# Shaping an antibody against a Gordonia deaminase

The surface this antibody covers is a largely helical patch, with valines and alanines set among acidic side chains and bordered by loops. It belongs to 2-iminobutanoate/2-iminopropanoate deaminase from Gordonia. Every structure and binding effect here is computed rather than measured.

Target sequence: MSRVRLNGSAALHDGGFAYSATVAPGPLLFTAGISPLDADGVVEAPGDVVAQTRKCLQNLSVVLAEQGASMADIAKLTIYVAERLQVDLSVAWDAVVAEFGSEIPPAMMLGVTVLPYDEQVVEIEAIAAPGRG

Starting heavy and light variable domains: VH: DVQLQESGPSLVKPSQTLSLTCSVTGDSITSQYWSWIRKFPGNRLEYMGYVNPRGYTYYNPSLKSRISITRDTSKNQYYLDLNSVTTEDTATYYCANYLRPYWGQGTLVTVSA VL: DIVLTQSPATLSVTPGNSVSLSCRASQSIGAALHWYQQKSHESPRLLIKYAFLLESGIPSRFRGRGRGTRFRLSINSVETEDFGMYFCQQSYDVLLTFGGGTKLEIK

Predicted structure:
């Protein structure tokens, strides 16, 4: 049984994601900011929000798996997009929906000015609760 | 509402460049991701690529050596150039919004000697 | 490339009966599967996004389901306007790919 229970809202508009997550007692896994780097440490698909969001999610899955967790164990997701337009956030969100379907954890997506690698436009971090509760 | 309309020649000779225009109304060309998609005889659809708001492009790897997607923001148009065409490039070409419901009517381009 | 395989290639049905169309992905694509209808001489029309989300203006007799590698589109009580081609399309990868289509025709 998952330690993460996703909660909607009875009062608020359905945003397409869980508004909160309740986590049963146990360890928490905090990831670093996950960048869209390939195996050689090079930013994949320079300047491409669509491709970089998918790469960040793939890299996040690897980081979680190395600690015995999966994407289903995520209790909180934060996506940073270094672009200027709402459409850039929208196409990044498409990749999140594609990954999670109807089971999107509490998520925050922000436009930011700059990210640390040249041509990087997306970064993702997560808090997960691996194990069974 | 957003509307897209393809225009260009209906016949192109082998080895030439296929050039198409998509005219967009109801939204700015610089505020969306705009795509080209083609449908071959026999109903096979192929995604060709997109251009994003900053002018960055993504191309289908199978076409990358031959394809160019560009735009003219003053005309609110974006373009497809496909170089070195063969009869296998005969298809109906669609402009479309990336992962959104807006599609043009499509234009048939025949590649023939 | 992610290959989508649709079956059957052709499905004959009497109006009023229900049908189910299949789409299978060559790898897991989560919920990133979309369904289009295309009638003769028209552009594709989006019916369902993300396996199950019905697009605005699409009748509720259309229903999608699936996750991972196996997806289905159901049409409850087929109407005469429903005949045409149906395509699945994945968006899990940046390179969008389409299935080969299912032709829904009157029996």
């Amino acid at each position: 049984m998952s330690r993460v229970r996703l909660n909607g809202s009875a009062a608020l508009h359905d945003g397409g994601f869980a508004y909160s997550a309740t986590v049963a007692p146990g360890p928490l896994l905090f990831t670093a900011g996950i960048s869209p780097l390939d195996a050689d440490g090079v930013v994949e698909a320079p300047g491409d929000v669509v491709a970089q969001t998918r790469k960040c999610l793939q890299n996040l899955s690897v980081v979680l798996a190395e600690q015995g967790a999966s994407m289903a164990d995520i209790a909180k997701l934060t996506i940073y997009v270094a672009e200027r337009l709402q459409v850039d956030l929208s196409v990044a969100w498409d990749a999140v929906v594609a990954e999670f379907g109807s089971e999107i954890p509490p998520a925050m997506m922000l436009g930011v000015t700059v990210l640390p690698y040249d041509e990087q436009v997306v970064e993702i971090e997560a808090i997960a609760a691996p194990g069974r509760g | 509402d957003v509307q897209l309309q393809e225009s260009g020649p209906s016949l192109v000779k082998p080895s030439q460049t296929l050039s198409l225009t998509c005219s967009v109304t109801g939204d700015s060309i610089t505020s969306q991701y705009w795509s080209w998609i083609r449908k071959f005889p026999g109903n096979r659809l192929e995604y060709m690529g997109y251009v994003n708001p900053r002018g960055y492009t993504y191309y289908n790897p199978s076409l990358k050596s031959r394809i160019s997607i560009t735009r003219d923001t003053s005309k609110n148009q974006y373009y497809l150039d496909l170089n070195s065409v063969t009869t296998e490039d005969t298809a109906t070409y669609y402009c479309a919004n990336y992962l959104r419901p807006y599609w043009g009517q499509g234009t048939l381009v025949t590649v023939s000697a | 490339d992610i290959v989508l395989t649709q079956s059957p290639a052709t499905l004959s049905v009497t109006p009023g009966n229900s049908v189910s169309l299949s789409c299978r992905a060559s790898q897991s694509i989560g919920a990133a599967l979309h369904w289009y209808q295309q009638k003769s001489h028209e552009s594709p029309r989006l019916l369902i996004k993300y396996a199950f989300l019905l697009e605005s203006g699409i009748p509720s007799r259309f229903r999608g389901r699936g996750r991972g590698t196996r997806f289905r589109l159901s049409i409850n009580s087929v109407e005469t306007e429903d005949f045409g081609m149906y395509f699945c399309q994945q968006s899990y990868d940046v390179l969008l790919t389409f299935g080969g289509g299912t032709k829904l025709e009157i029996k």

Numbering runs sequentially along each chain, without an antibody numbering scheme. Antibody residues are marked heavy or light, and each mutant is built from and compared with the best design so far.

## 1. Heavy Y33I, heavy R100H and light F52R

What do these swaps in three different loops do to the starting design? Predicted affinity falls sharply.

Originally, heavy Tyr33 lies against target Val50, Val87 and Val91 and hydrogen-bonds to Asp88. Heavy Arg100 bonds with target Ser90 and Asp94, while light Phe52 rests on target Ser102. The mutant cannot be placed reliably, and no single swap can be blamed.

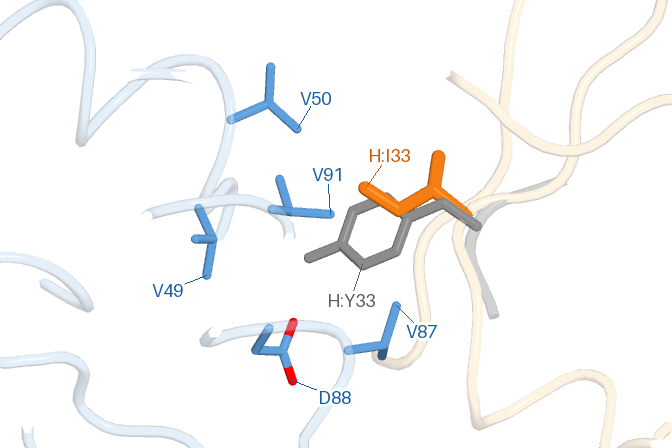
Heavy Y33I is shown with the old side chain gray, the new one orange, and target residues including Val50, Val87, Asp88 and Val91 blue. Only one of the repeated predictions is pictured each time, with dashes for its possible hydrogen bonds; the text counts only contacts that most of the models share.

## 2. Light G30K

What happens when lysine replaces this CDR-L1 glycine? Predicted affinity rises, and the swap is kept.

Glycine only grazes target Ala98. Lysine reaches target Glu99, lying against it and forming a salt bridge, a charge pairing that probably explains the gain.

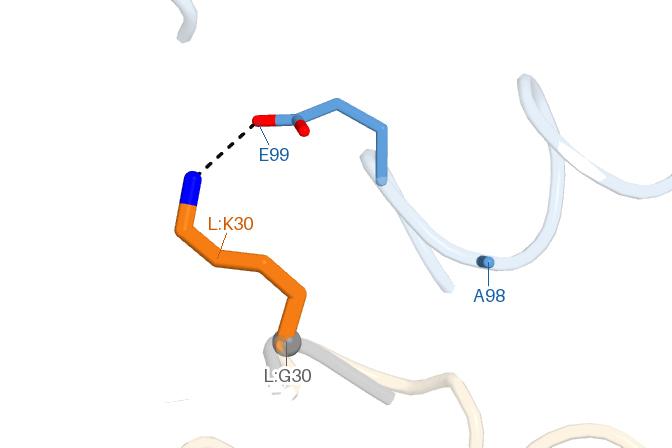
Light G30K appears beside target Ala98 and Glu99.

## 3. Heavy R100L

How does leucine fare in place of this CDR-H3 arginine? Predicted affinity falls.

Arginine hydrogen-bonds to target Ser90 and forms a salt bridge with Asp94. Leucine's side chain can do neither and finds no lasting contact, suggesting that a hydrophobic group is poorly suited to this polar spot.

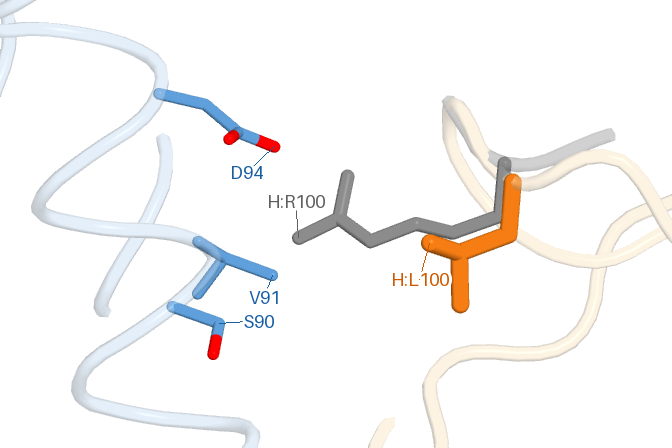
Heavy R100L is drawn with target Ser90, Val91 and Asp94.

## 4. Light Y92R

What does an arginine bring to CDR-L3? Predicted affinity holds about level, so tyrosine stays.

Both residues hydrogen-bond to target Arg54 through their backbone. Arginine adds a salt bridge to target Glu99, perhaps of little value because light Lys30 already pairs with that charge.

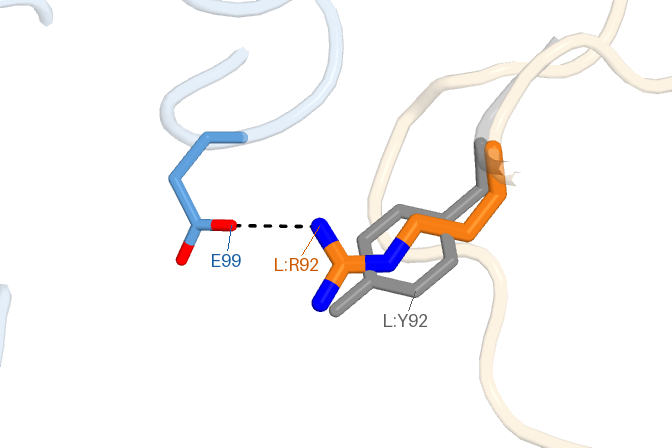
Light Y92R sits near target Glu99.

## 5. Heavy Y98T

What follows from trading this CDR-H3 ring for threonine? The result is a large fall in predicted affinity.

Tyrosine presses against target Val50, whereas threonine makes no stable contact. Heavy Tyr50 also leaves that valine, and heavy Leu99 and Arg100 lose their packing and salt bridge, respectively, with target Asp94. The ring may therefore help seat its neighbours.

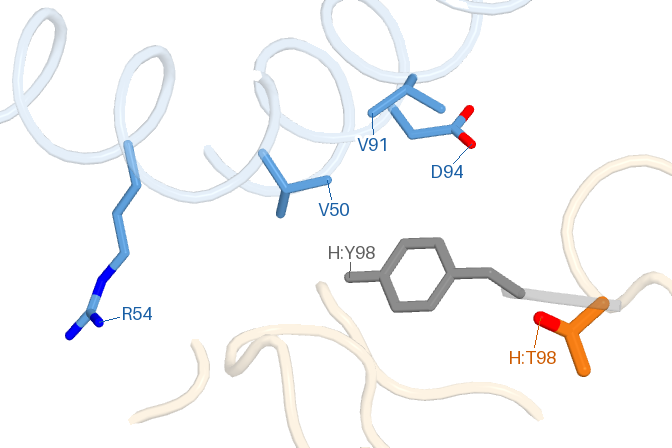
Heavy Y98T is shown among target Val50, Arg54, Val91 and Asp94.

## 6. Heavy R54H, heavy R100Y and light I29L

What if two arginines become aromatic and an isoleucine becomes leucine? This mutant's predicted affinity falls.

In CDR-H2, heavy His54 exchanges arginine's salt bridge to target Glu83 for hydrogen bonds to Glu83 and Asp88 and contact with Leu85. Heavy Tyr100 merely brushes target Asp94, and light residue 29 stays marginal beside target Ala98. Losing two salt bridges is a plausible cause, though the swaps are not separated.

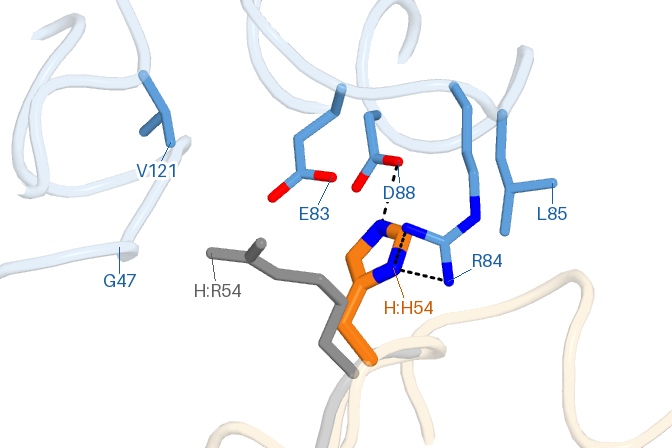
Heavy R54H appears with target Glu83, Leu85 and Asp88.

## 7. Heavy S31E, heavy R100K and light D93V

How does the design respond to rearranged charges in CDR-H1, H3 and L3? Predicted affinity rises, and all three swaps carry forward.

Their own contacts do not explain why. Heavy residue 31 still skims target Leu85 and Val87, light residue 93 still skims target Arg54, and heavy Lys100 gives up arginine's bonds. Elsewhere, heavy Tyr98 gains contact with target Val91, and heavy Leu99 with target Ser90 and Val91, although light Lys30 loses its packing against target Glu99. A closer CDR-H3 fit may be responsible, but no swap earns individual credit.

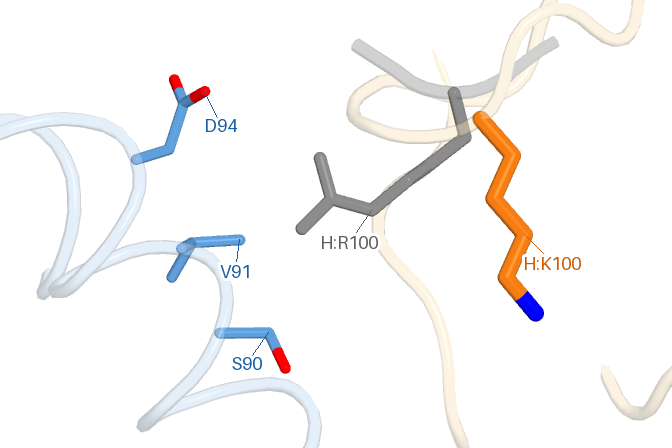
Heavy R100K is drawn beside target Ser90, Val91 and Asp94.

## 8. Heavy Y98W

What does a larger ring do in CDR-H3? Predicted affinity falls steeply.

Tryptophan keeps target Val50 but loses Val91, and heavy Leu99 parts from target Asp94. Light-chain contacts shift too, with some gained. Together with the threonine result, this suggests a space sized for tyrosine.

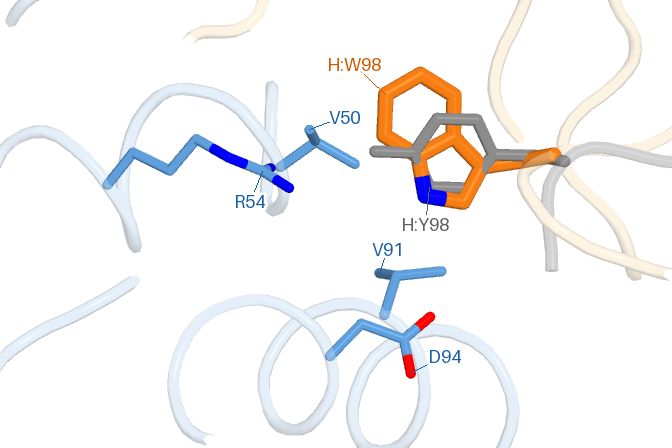
Heavy Y98W sits among target Val50, Arg54, Val91 and Asp94.

## 9. Heavy Y56R, heavy L99P and light I29L

Where do these swaps in CDR-H2, H3 and L1 lead? They bring a large fall in predicted affinity.

Heavy Arg56 retains tyrosine's contact with target Gly47, adding a salt bridge to Glu119 and a hydrogen bond to the Pro46 backbone. However, heavy Pro99 surrenders leucine's packing against target Ser90, Val91 and Asp94, and heavy Tyr98 loses target Val91. Light residue 29 remains peripheral. Proline may distort CDR-H3, though it is not tested alone.

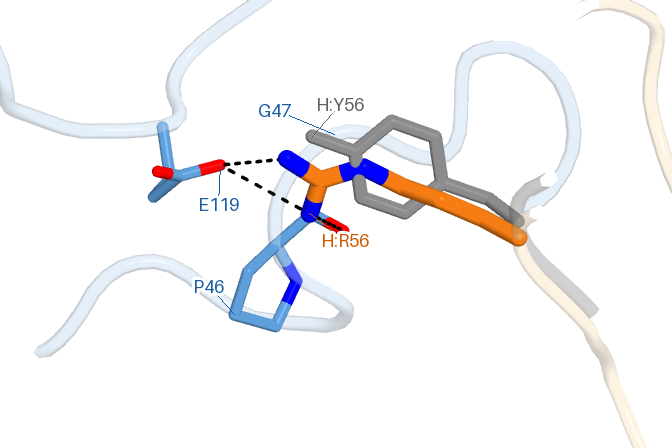
Heavy Y56R is shown with target Pro46, Gly47 and Glu119.

## 10. Heavy Y33F

What happens when this CDR-H1 tyrosine sheds its hydroxyl? Predicted affinity falls a long way.

Tyrosine's ring covers target valines while its hydroxyl can bond to target Asp88. Phenylalanine cannot supply that bond, a likely cause, although the mutant yields no trustworthy structure to inspect.

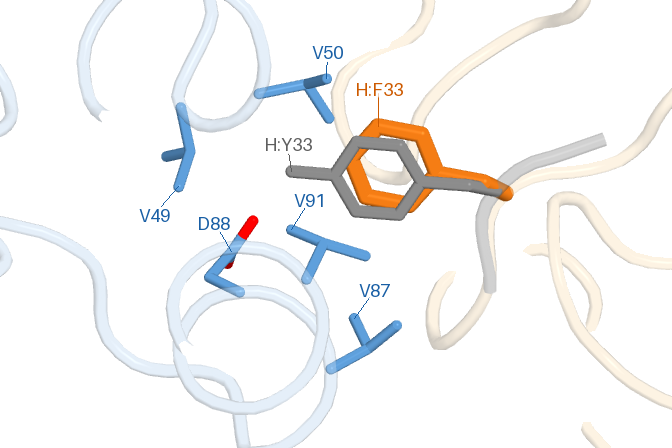
Heavy Y33F appears with target Val50, Val87, Asp88 and Val91.

## 11. Heavy P53L, heavy Y56Q and light A32N

How do two CDR-H2 swaps combine with one in CDR-L1? Predicted affinity falls far below that of the best design so far.

Beforehand, heavy Pro53, heavy Tyr56 and light Ala32 rest on target Leu85, Gly47 and Ala98, respectively. The mutant's placement is too uncertain for contacts to explain the loss.

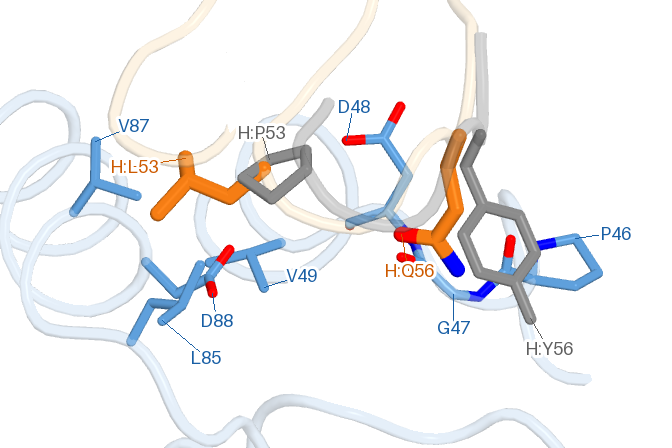
Heavy P53L and Y56Q are overlaid on the earlier design's pose, near target Pro46, Gly47 and Leu85.

## 12. Light A32G

What comes of removing this CDR-L1 methyl group? Predicted affinity rises, making this mutant the best design so far.

Alanine's packing on target Ala98 gives way to backbone-to-backbone hydrogen bonds from light Gly32 and Ala31 to that residue. Light Lys30 again lies against target Glu99, and heavy Arg54 gains a salt bridge to target Asp88. Small, flexible glycine probably lets the loop settle closer.

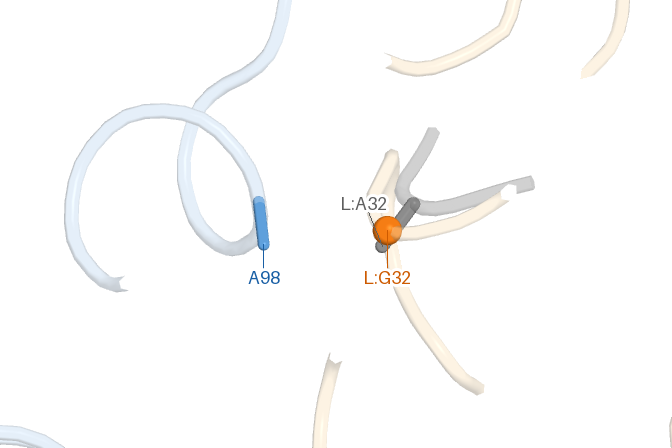
Light A32G is drawn next to target Ala98.

## 13. Heavy Y33F

With light Gly32 in place, how does phenylalanine fare? Predicted affinity falls, though less severely than before.

The ring still covers target Val50, Val87 and Val91, but target Asp88 loses both the hydrogen bond and its salt bridge with heavy Arg54. The hydroxyl appears to support a small polar network.

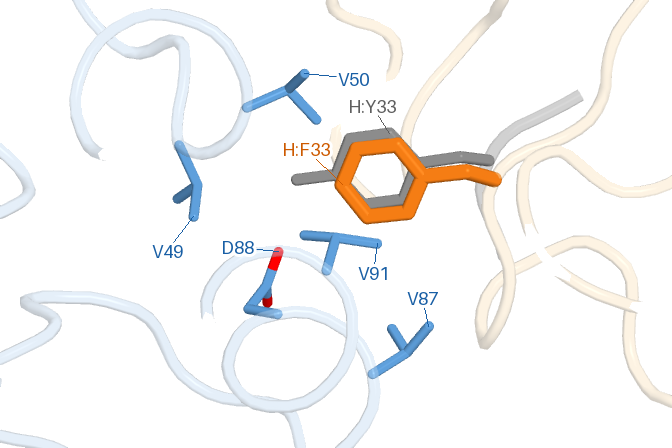
Heavy Y33F is shown against target Val50, Val87, Asp88 and Val91.

## 14. Heavy R54P

What does proline do at this CDR-H2 position? The fall in predicted affinity is large.

Arginine's salt bridges to target Glu83 and Asp88 vanish, and proline scarcely reaches Glu83. Light Gly32 also loses its bond to target Ala98. As the histidine mutant hints, this acidic pair seems to prefer a long, positive partner.

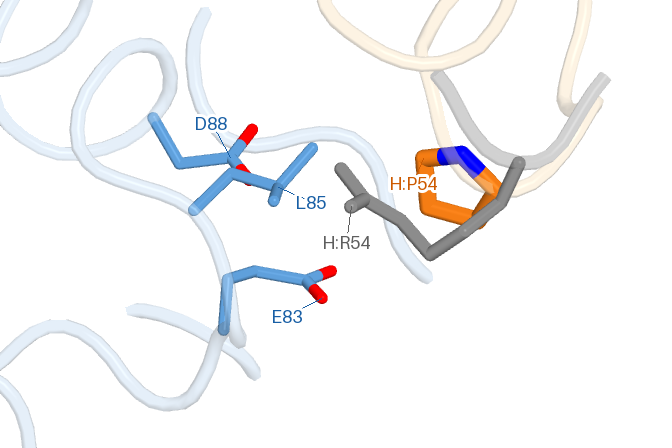
Heavy R54P appears beside target Glu83, Leu85 and Asp88.

## What this target wants

Mutant 12 is the best overall, with predicted affinity far above the start and a confidently modelled interface. It carries heavy S31E and R100K with light G30K, A32G and D93V.

Final sequences: VH: DVQLQESGPSLVKPSQTLSLTCSVTGDSITEQYWSWIRKFPGNRLEYMGYVNPRGYTYYNPSLKSRISITRDTSKNQYYLDLNSVTTEDTATYYCANYLKPYWGQGTLVTVSA VL: DIVLTQSPATLSVTPGNSVSLSCRASQSIKAGLHWYQQKSHESPRLLIKYAFLLESGIPSRFRGRGRGTRFRLSINSVETEDFGMYFCQQSYVVLLTFGGGTKLEIK

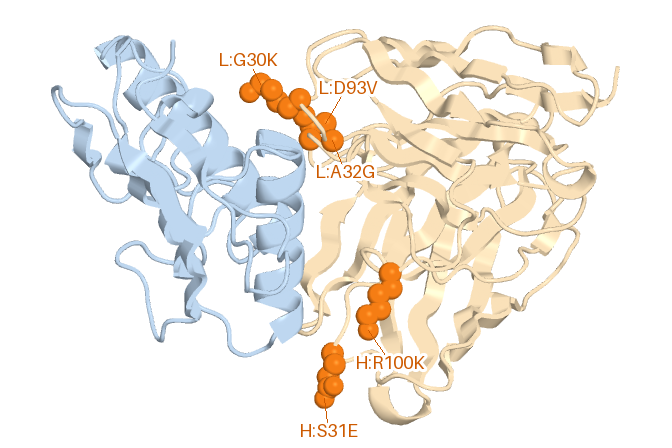
The whole final complex shows the target in pale blue and the antibody in pale orange, with side chains changed from the start as orange spheres.

The predictions favor tyrosines at heavy 33 and 98 over the target's valines, with heavy Tyr33 also bonding to target Asp88 and heavy Leu99 packed alongside. They favor positive partners for acidic groups: heavy Arg54 for target Glu83 and Asp88, and light Lys30 for target Glu99, where a further arginine brings no clear benefit. Glycine at light 32 suits backbone pairing with target Ala98. Heavy Tyr50 and light Tyr50, Arg67, Ser91 and Val94 also line the interface, but their preferences are untested.

The predictions argue against removing the heavy Tyr33 hydroxyl, shrinking or enlarging heavy Tyr98, and placing proline at heavy 54 or, less certainly, heavy 99. At heavy 100 they lean toward keeping a positive charge, even without a lasting contact.